# Reading a Binding Site: Aromatic Patches Among Positive Charges

The chemical problem here was a surface with two characters. The target, a bacterial HEPN domain-containing protein (the sequence may be one domain of it), offered a helical face where Y5, L9 and Y12 formed a greasy strip, with Y99 further along. Around them stood positive charges: R13, K16, R49, R60, K61 and R94. A binder had to cover the first without wasting the second.

The binder was a small helical protein that met this face mainly with its helices 2 and 5. Structures and binding effects alike were computed by a model that judged the predicted interface; nothing was measured. Each mutant carried several mutations at once, so credit or blame usually belonged to the group.

Target sequence: MNEDYGNDLSDYRLNKVKSLADEAKLLFDNRRYDGSVNRSYYAIFSAIRSLLSLLGLDSRKHSGVISYFDRYFVRSGIFDREFSSIAHNSFDVRQASDYQDFYVISEAQAQTQLEHCMKFISEAEEKRSLLLRGEIKLPNVE

Starting binder sequence: NLKDEFLEQLKKLGFDDKPKYAEYAEKMKLDEKEYKKIVEVLNSMSEEIKKELIKKEGPKGFFFMIIEQAREEVEEEEEKEEQ

Predicted starting complex, target first:
Amino acid sequence: MNEDYGNDLSDYRLNKVKSLADEAKLLFDNRRYDGSVNRSYYAIFSAIRSLLSLLGLDSRKHSGVISYFDRYFVRSGIFDREFSSIAHNSFDVRQASDYQDFYVISEAQAQTQLEHCMKFISEAEEKRSLLLRGEIKLPNVE
Amino acid sequence: NLKDEFLEQLKKLGFDDKPKYAEYAEKMKLDEKEYKKIVEVLNSMSEEIKKELIKKEGPKGFFFMIIEQAREEVEEEEEKEEQ
Repeated sequence: MNEDYGNDLSDYRLNKVKSLADEAKLLFDNRRYDGSVNRSYYAIFSAIRSLLSLLGLDSRKHSGVISYFDRYFVRSGIFDREFSSIAHNSFDVRQASDYQDFYVISEAQAQTQLEHCMKFISEAEEKRSLLLRGEIKLPNVE
Repeated sequence: NLKDEFLEQLKKLGFDDKPKYAEYAEKMKLDEKEYKKIVEVLNSMSEEIKKELIKKEGPKGFFFMIIEQAREEVEEEEEKEEQ
């Protein structure tokens, strides 16, 4: 894999995470809870794809992206199991909100999703930094 | 072909390192559906907006932004069809 390409794409996706998280907070503060949980999920999703870029992995399906995260970043021990739960729950809430006509997101649900989002992206940013500096070994893709 | 059209539009926007961006496009393994959307996204923006975005994000940032926007639209279309 060309390291310049993977690192460049990873950088782009990480910067996108910050924009998405800011949007999630803005929407939450304006009581747009369905929009807030959507942006919270995409911030997590983009953070995962930033990490996967370092491995040259990609998937056109949301479930594939999260599965790669579990396999290479959770099973390896780089991320605690809690972060797998956060990623899957965020996806499930976003799916319900986006595609179930009568699903209503409460303030409490949106607040929980935003807090989980901020925790996830903070951990992803830290672990990505350690991976790039070589302080943690990149997972082996077989 | 649509890949060549995409790369030619980048050339017209002043991208000096076209071999690098052609290589990046190959590594992203974009299909015909994705290239069609990329061209549509580019054509939807005025030249003034494109210039502003390149100035703000840099050439590399703009390159990825266009492709990732297009890929997200394709992913959303496919996800919606599955519902």

## 1. K27Y, D31Q, E68K and Q83F

With K27Y, D31Q, E68K and Q83F together, the binder's hold on the target was predicted to loosen greatly. The best design so far remained the starting one. There, K27 on helix 2 lay against the target's N2 and Y5, D31 formed a salt bridge with R60, E68 on helix 5 paired with R13 while touching Y12, and Q83 at the chain's end rested on Y99. The mutant's placement was too uncertain to read new contacts. E68K probably hurt, since it put a positive charge where an acid had faced R13.

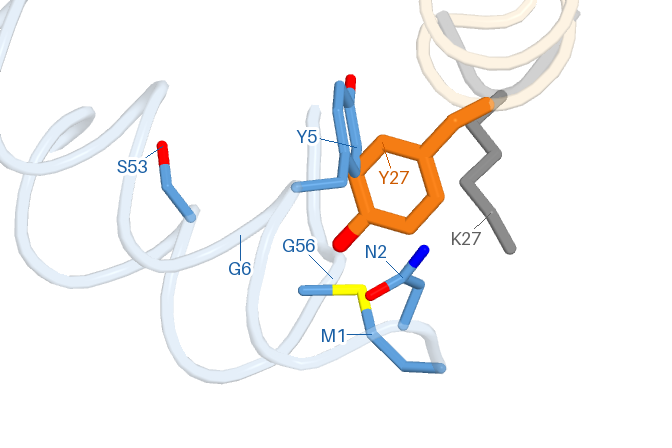
K27Y on the binder, laid onto the earlier design's pose, with the old side chain in gray, the new one in orange and the target's M1, N2, Y5, G6, S53 and G56 in blue. Throughout, dashed lines are the polar contacts of just the one model drawn; the description keeps to bonds found in a majority of the models.

## 2. Y24E, F64Y, E68D and E78K

Had Y24E, F64Y, E68D and E78K gone ahead, the best design so far would have been by far the better binder, according to the prediction. It therefore stood. Its Y24 touched the target's Y5 and D8 and hydrogen-bonded to D8; F64 covered D8, L9 and Y12; E78 formed a salt bridge with R60. No trustworthy arrangement emerged for the replacements. One likely problem was charge: Y24E brought an acid towards D8, and E78K a base towards R60.

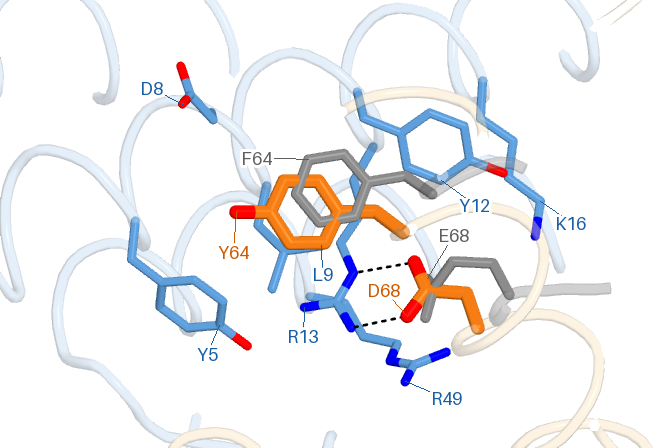
F64Y and E68D on the binder, with the target's Y5, D8, L9, Y12, R13, K16 and R49.

## 3. K18L, K27F, L30I and E75V

The mutant with K18L, K27F, L30I and E75V probably bound the target better, and all four mutations were carried forward. F27 kept the contacts with the target's N2 and Y5 and added G6 and G56. V75, on helix 5, gave up the salt bridge E75 had made with R49, but touched R60 and H62. Positions 18 and 30 had no steady target contact before or after. The broader nonpolar contact at 27 plausibly helped, though the four mutations were never separated.

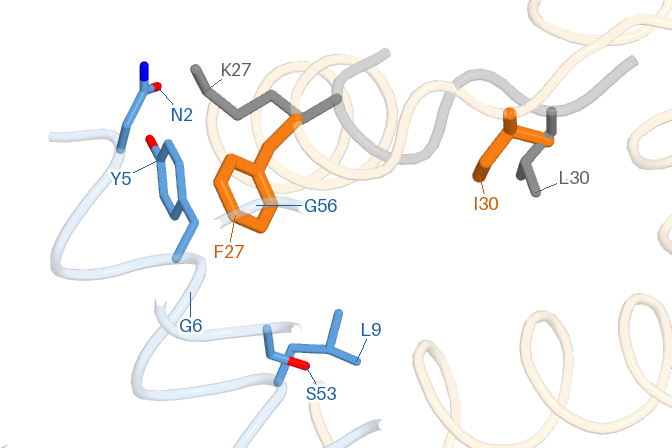
K27F and L30I on the binder, with the target's N2, Y5, G6, L9, S53 and G56.

## 4. F27I, E76F, E79D and E82N

Binding strength for the mutant with F27I, E76F, E79D and E82N seemed far lower than for the best design so far, which was kept. I27 still met the target's Y5 but lost N2, G6 and G56. On helix 5, E76 had bonded to Y42 and R94, E79 had bridged to R94 and hydrogen-bonded to Q95 and Y99, and E82 had paired with K61. All those polar links vanished, and the whole binder shifted. Losing so many partners for the target's positive charges probably contributed.

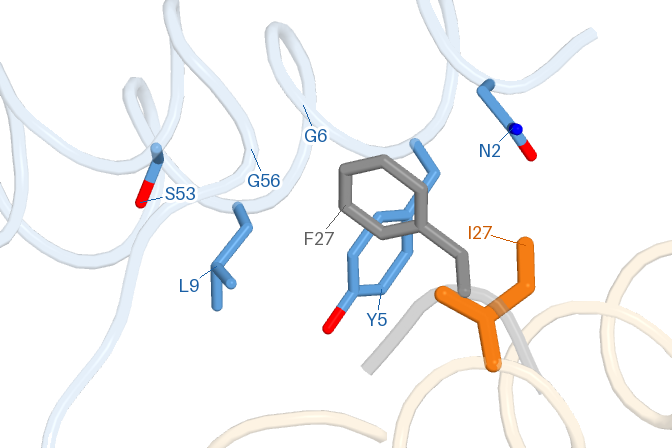
F27I on the binder, with the target's N2, Y5, G6, L9, S53 and G56.

## 5. N1S, E8N and I49E

N1S, E8N and I49E in the binder were expected to leave affinity for the target about the same. They were not carried forward. N1 sat in a loop, E8 on helix 1 and I49 on helix 4, and none had a steady target contact before or after mutation. Their distance from the interface fits the flat result.

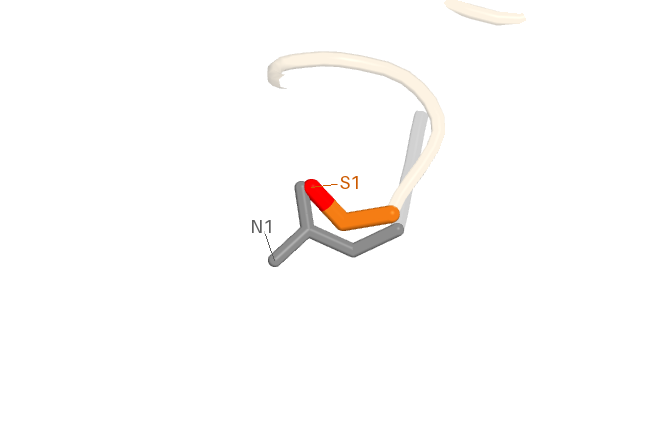
N1S on the binder, where no target residue is close enough to be drawn.

## 6. Y24H, E68Y, E78Q and Q83S

With Y24H, E68Y, E78Q and Q83S, binding was predicted to weaken severely, so the best design so far was unchanged. In it, E68 now bridged to both R13 and R49 of the target and touched Y12, while E78 paired with R60. The mutant's own contacts could not be placed reliably. E68Y and E78Q both removed negative charge facing arginines, a likely part of the loss.

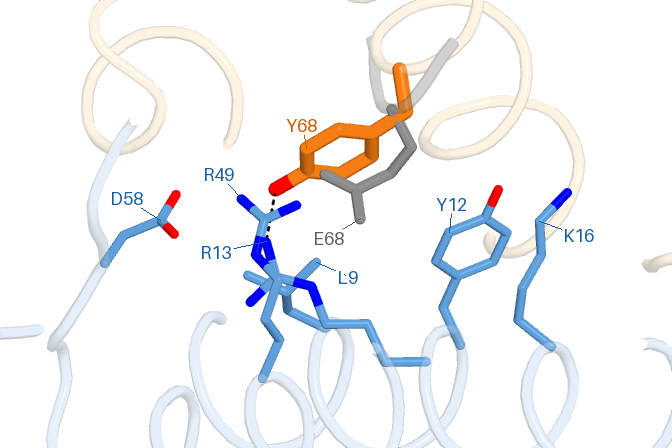
E68Y on the binder, with the target's L9, Y12, R13, K16, R49 and D58.

## 7. E23I, G61M, E68Y and E76Q

With E23I, G61M, E68Y and E76Q, the binder's predicted hold on the target loosened greatly, and none of the four was kept. E23 on helix 2 had hydrogen-bonded to the target's Y5 and lain against it; G61 on helix 5 had only grazed Y12; E76 had linked to Y42 and R94. Again the model gave no dependable new arrangement. Three acids had been neutralized beside a largely positive surface, which plausibly mattered.

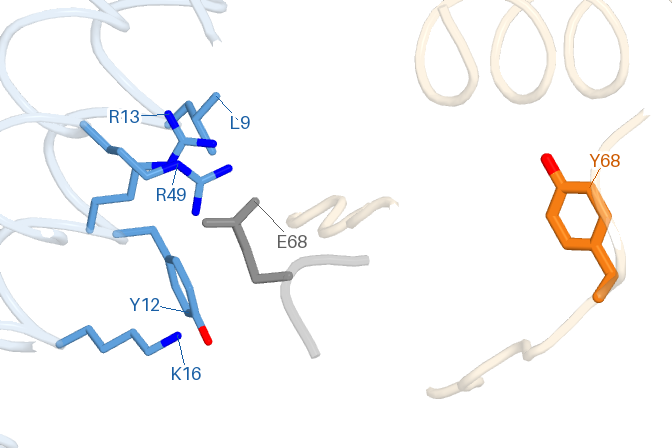
E68Y on the binder, laid onto the earlier design's pose, with the target's L9, Y12, R13, K16 and R49.

## 8. G61L, F64V, R71K and V74E

Had G61L, F64V, R71K and V74E gone ahead, the best design so far would have been the better binder, by a plain predicted margin. It was retained. L61 gained contact with the target's Y12, and K71 preserved the salt bridge R71 had made with D58. Residue 74 touched R60 either way. V64, however, kept L9 and Y12 but lost D8. Its smaller side chain may have covered the strip less well.

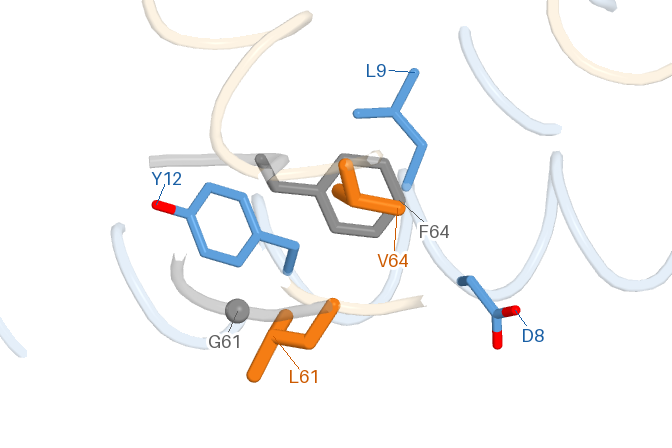
F64V and G61L on the binder, with the target's D8, L9 and Y12.

## 9. E23A, M28F, E78G and E79I

The mutant with E23A, M28F, E78G and E79I probably bound the target far worse, and the best design so far was kept. F28 added Y5 to the L9 contact that M28 already had. A23 still touched Y5 without the hydrogen bond. G78 lost the salt bridge to R60, and I79 met H62 and Y99 but lost every polar link to R94, Q95 and Y99. Extra greasy contact apparently did not repay the lost charge pairing.

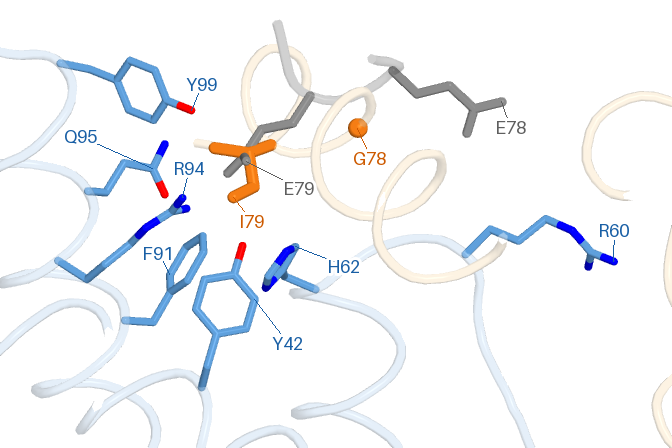
E79I and E78G on the binder, with the target's Y42, R60, H62, F91, R94, Q95 and Y99.

## 10. F27Y, D31S and E34Q

Binding strength for the mutant with F27Y, D31S and E34Q seemed far lower than for the best design so far, which again stood. Y27 kept N2, Y5 and G6 of the target, lost G56, and gained a side-chain hydrogen bond to the backbone of S53. D31 and E34 had both formed salt bridges with R60; neither replacement did. Losing both acidic partners of R60 at once may explain part of the drop.

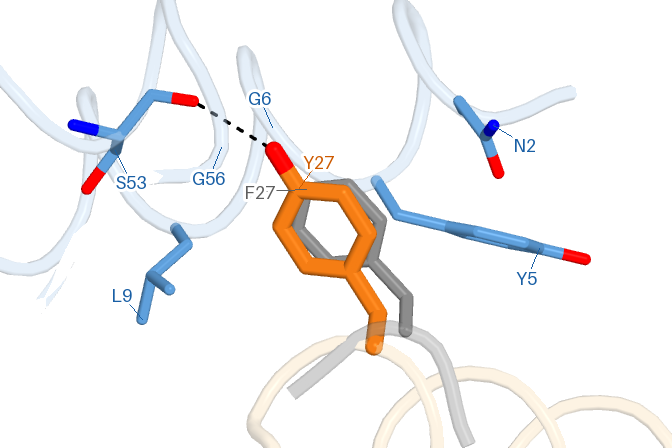
F27Y on the binder, with the target's N2, Y5, G6, L9, S53 and G56.

## 11. G61N, I67V and R71L

G61N, I67V and R71L in the binder were expected to raise affinity for the target, and all three were carried forward. R71 had bridged to the target's D58 but also sat near the like charges of R13 and R49. L71 gave up that bridge and lay against R60 instead. N61 only brushed Y12, as G61 had, and position 67 had no steady contact. Removing a positive charge from an arginine-rich area plausibly helped, even though D31 lost its salt bridge with R60.

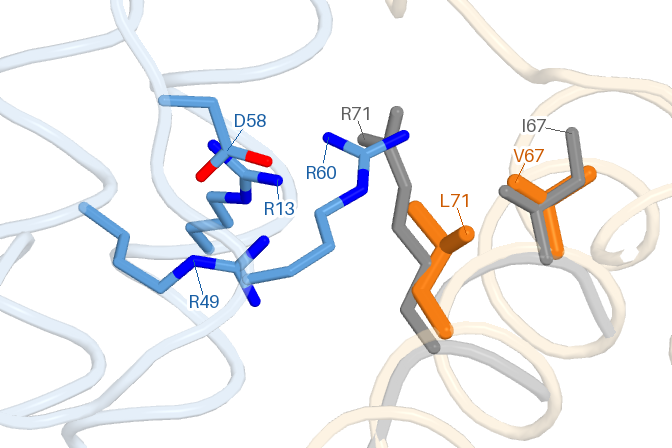
R71L and I67V on the binder, with the target's R13, R49, D58 and R60.

## 12. Y24F, E34N, F64Q and E79R

With Y24F, E34N, F64Q and E79R, binding was predicted to weaken drastically, leaving the best design so far in place. Before mutation, F64 covered the target's D8, L9 and Y12, E34 paired with R60, and E79 bridged to R94 and hydrogen-bonded to Y99. The mutant's pose was too doubtful to compare. F64Q swapped an aromatic ring for a polar amide against a greasy strip, a probable weakness.

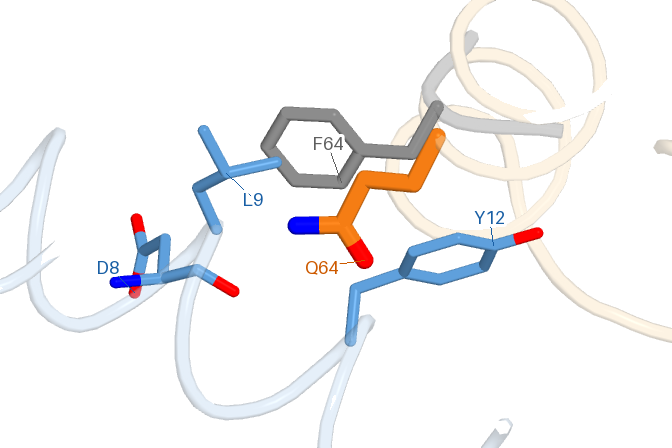
F64Q on the binder, laid onto the earlier design's pose, with the target's D8, L9 and Y12.

## 13. E34P, E78D, E79D and K80I

With E34P, E78D, E79D and K80I, the binder's hold on the target was predicted to loosen greatly; the best design so far held its place. P34 lost the salt bridge to R60, yet D78 gained one there. D79 kept its links to R94 and Y99, and residue 80 stayed at the edge of Y99. L71 lost its contact with R60. These modest changes do not explain so large a fall.

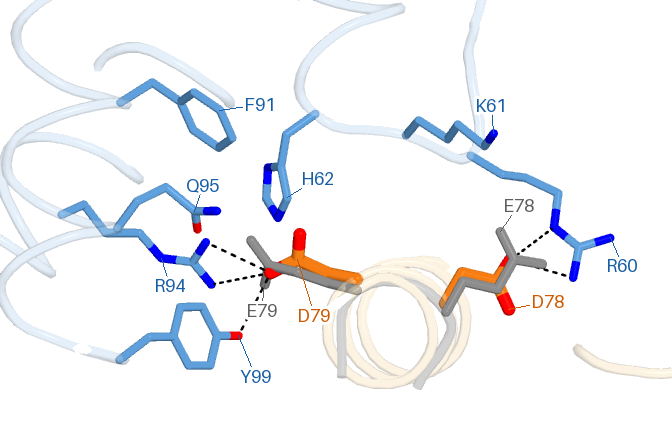
E79D and E78D on the binder, with the target's R60, K61, H62, F91, R94, Q95 and Y99.

## 14. F27K, D31T, L71E and V75L

Had F27K, D31T, L71E and V75L gone ahead, the best design so far would have been roughly matched as a binder, by prediction. The mutations were not adopted. K27 kept the target's Y5 but lost G6, L9 and G56. E71 gained salt bridges with R49 and R60, despite lying near the like charge of D58. L75 kept H62 but not R60, and T31 scarcely met R60. The new charge pairing at 71 may have offset the thinner contact at 27.

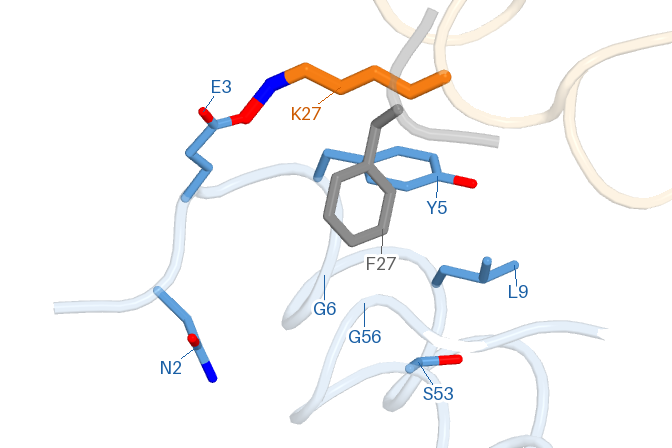
F27K on the binder, with the target's N2, E3, Y5, G6, L9, S53 and G56.

## 15. F64A, K80M and E82M

The mutant with F64A, K80M and E82M probably bound the target far worse, and the best design so far was kept. F64 had covered D8, L9 and Y12, E82 had paired with K61, and K80 had lightly met Y99. No reliable replacement contacts could be read. Alanine is much smaller than phenylalanine, so F64A likely left part of the greasy strip uncovered.

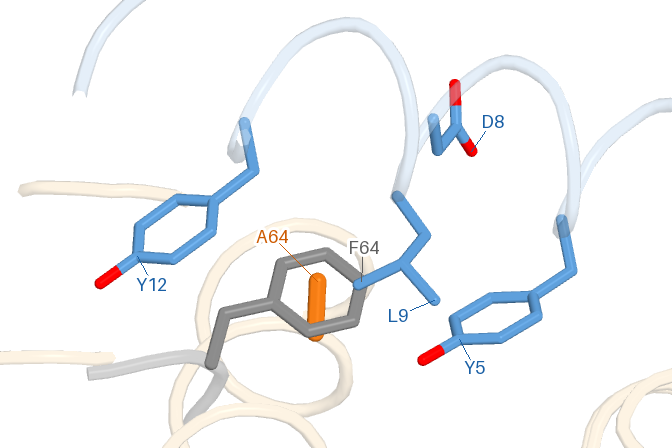
F64A on the binder, with the target's Y5, D8, L9 and Y12.

## 16. Y24F, I30V and E79R

Binding strength for the mutant with Y24F, I30V and E79R seemed far lower than for the best design so far, which remained in place. F24 kept the target's Y5 but lost D8, and V30 lost a faint contact with R60. R79 found new partners, a hydrogen bond to Q95 and a salt bridge with D98, but now stood near the like charge of R94. That repulsion, replacing an attraction, was a plausible cost.

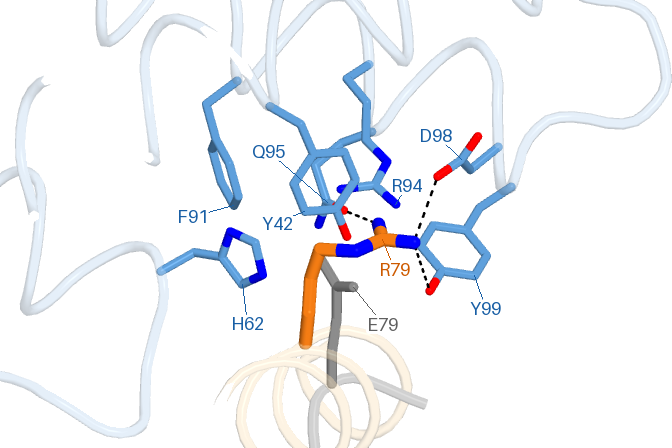
E79R on the binder, with the target's Y42, H62, F91, R94, Q95, D98 and Y99.

## 17. K29E, N61E, E78W and E82Y

K29E, N61E, E78W and E82Y in the binder were expected to lower affinity for the target greatly, so none was kept. E29 lost the side-chain hydrogen bond K29 had made to the backbone of G56, though its own backbone still bonded to R60. E61 gained Y12 and W78 gained K61. Y82 lost the salt bridge to K61, and E68 lost its bridge to R49. The lost charge pairs may have outweighed the added contact.

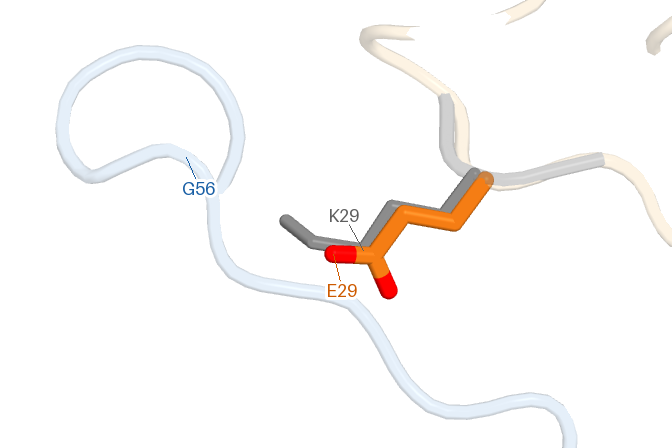
K29E on the binder, with the target's G56.

## 18. Y24I, I30L, E34L and Q83I

With Y24I, I30L, E34L and Q83I, predicted binding improved, and all four mutations entered the best design so far. I24 kept the target's Y5 but gave up both contact and hydrogen bond with D8. L34 lost the salt bridge to R60, while D31 regained one. I83 still covered Y99, as Q83 had, and K20 newly reached Y5. Nonpolar side chains at 24 and 83 plausibly suited those tyrosines, but the group was not taken apart.

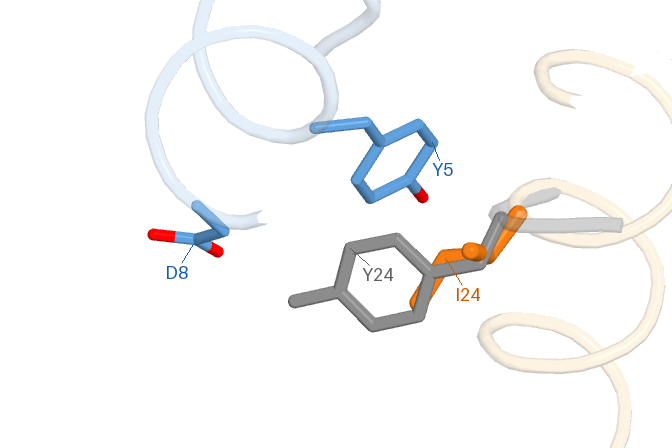
Y24I on the binder, with the target's Y5 and D8.

## The best design overall

This last mutant was the best overall, with predicted binding far stronger than the starting design's. It combined K18L, Y24I, K27F, E34L, N61 in place of G61, I67V, R71L, E75V and Q83I; position 30 had returned to its original leucine.

Final binder sequence: NLKDEFLEQLKKLGFDDLPKYAEIAEFMKLDEKLYKKIVEVLNSMSEEIKKELIKKEGPKNFFFMIVEQALEEVVEEEEKEEI

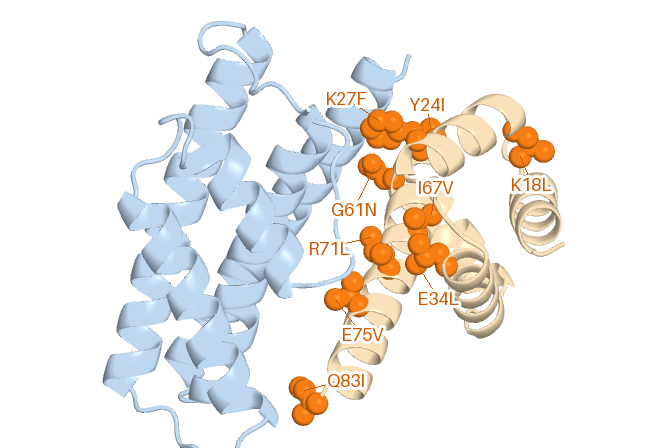
The whole final complex, with the target in pale blue, the binder in pale orange and the side chains that differ from the start as orange spheres.

## What this target wants from a binder

The predictions favored a greasy core with acids around it. At 27, phenylalanine served best against the target's N2, Y5, G6 and G56; isoleucine and tyrosine appeared only in much weaker mutants, while lysine held level alongside a new acid at 71. At 64, phenylalanine over D8, L9 and Y12 is worth keeping: tyrosine, valine, glutamine and alanine all came with losses. Isoleucine did well at 24 and 83, beside Y5 and Y99, so the hydrogen bond from Y24 to D8 seems dispensable.

Along helix 5, the predictions favored keeping glutamate at 68, 76, 78, 79 and 82, facing the target's R13, R49, R60, K61 and R94. Every mutant that altered these acids did worse, including those using the shorter aspartate at 68, 78 or 79, although other mutations always came along. E23, beside Y5, deserves similar caution.

Not every charge earned its place. Leucine replaced E34 in a winning group, and valine replaced E75. At 71, leucine was favored over arginine, glutamate was tolerated, and lysine came with a loss. The main things to avoid are positive charge facing the target's arginines, and trimming or polarizing the aromatic contact at 64. Since most mutations were tested in company, these are leanings to test one at a time, not settled rules.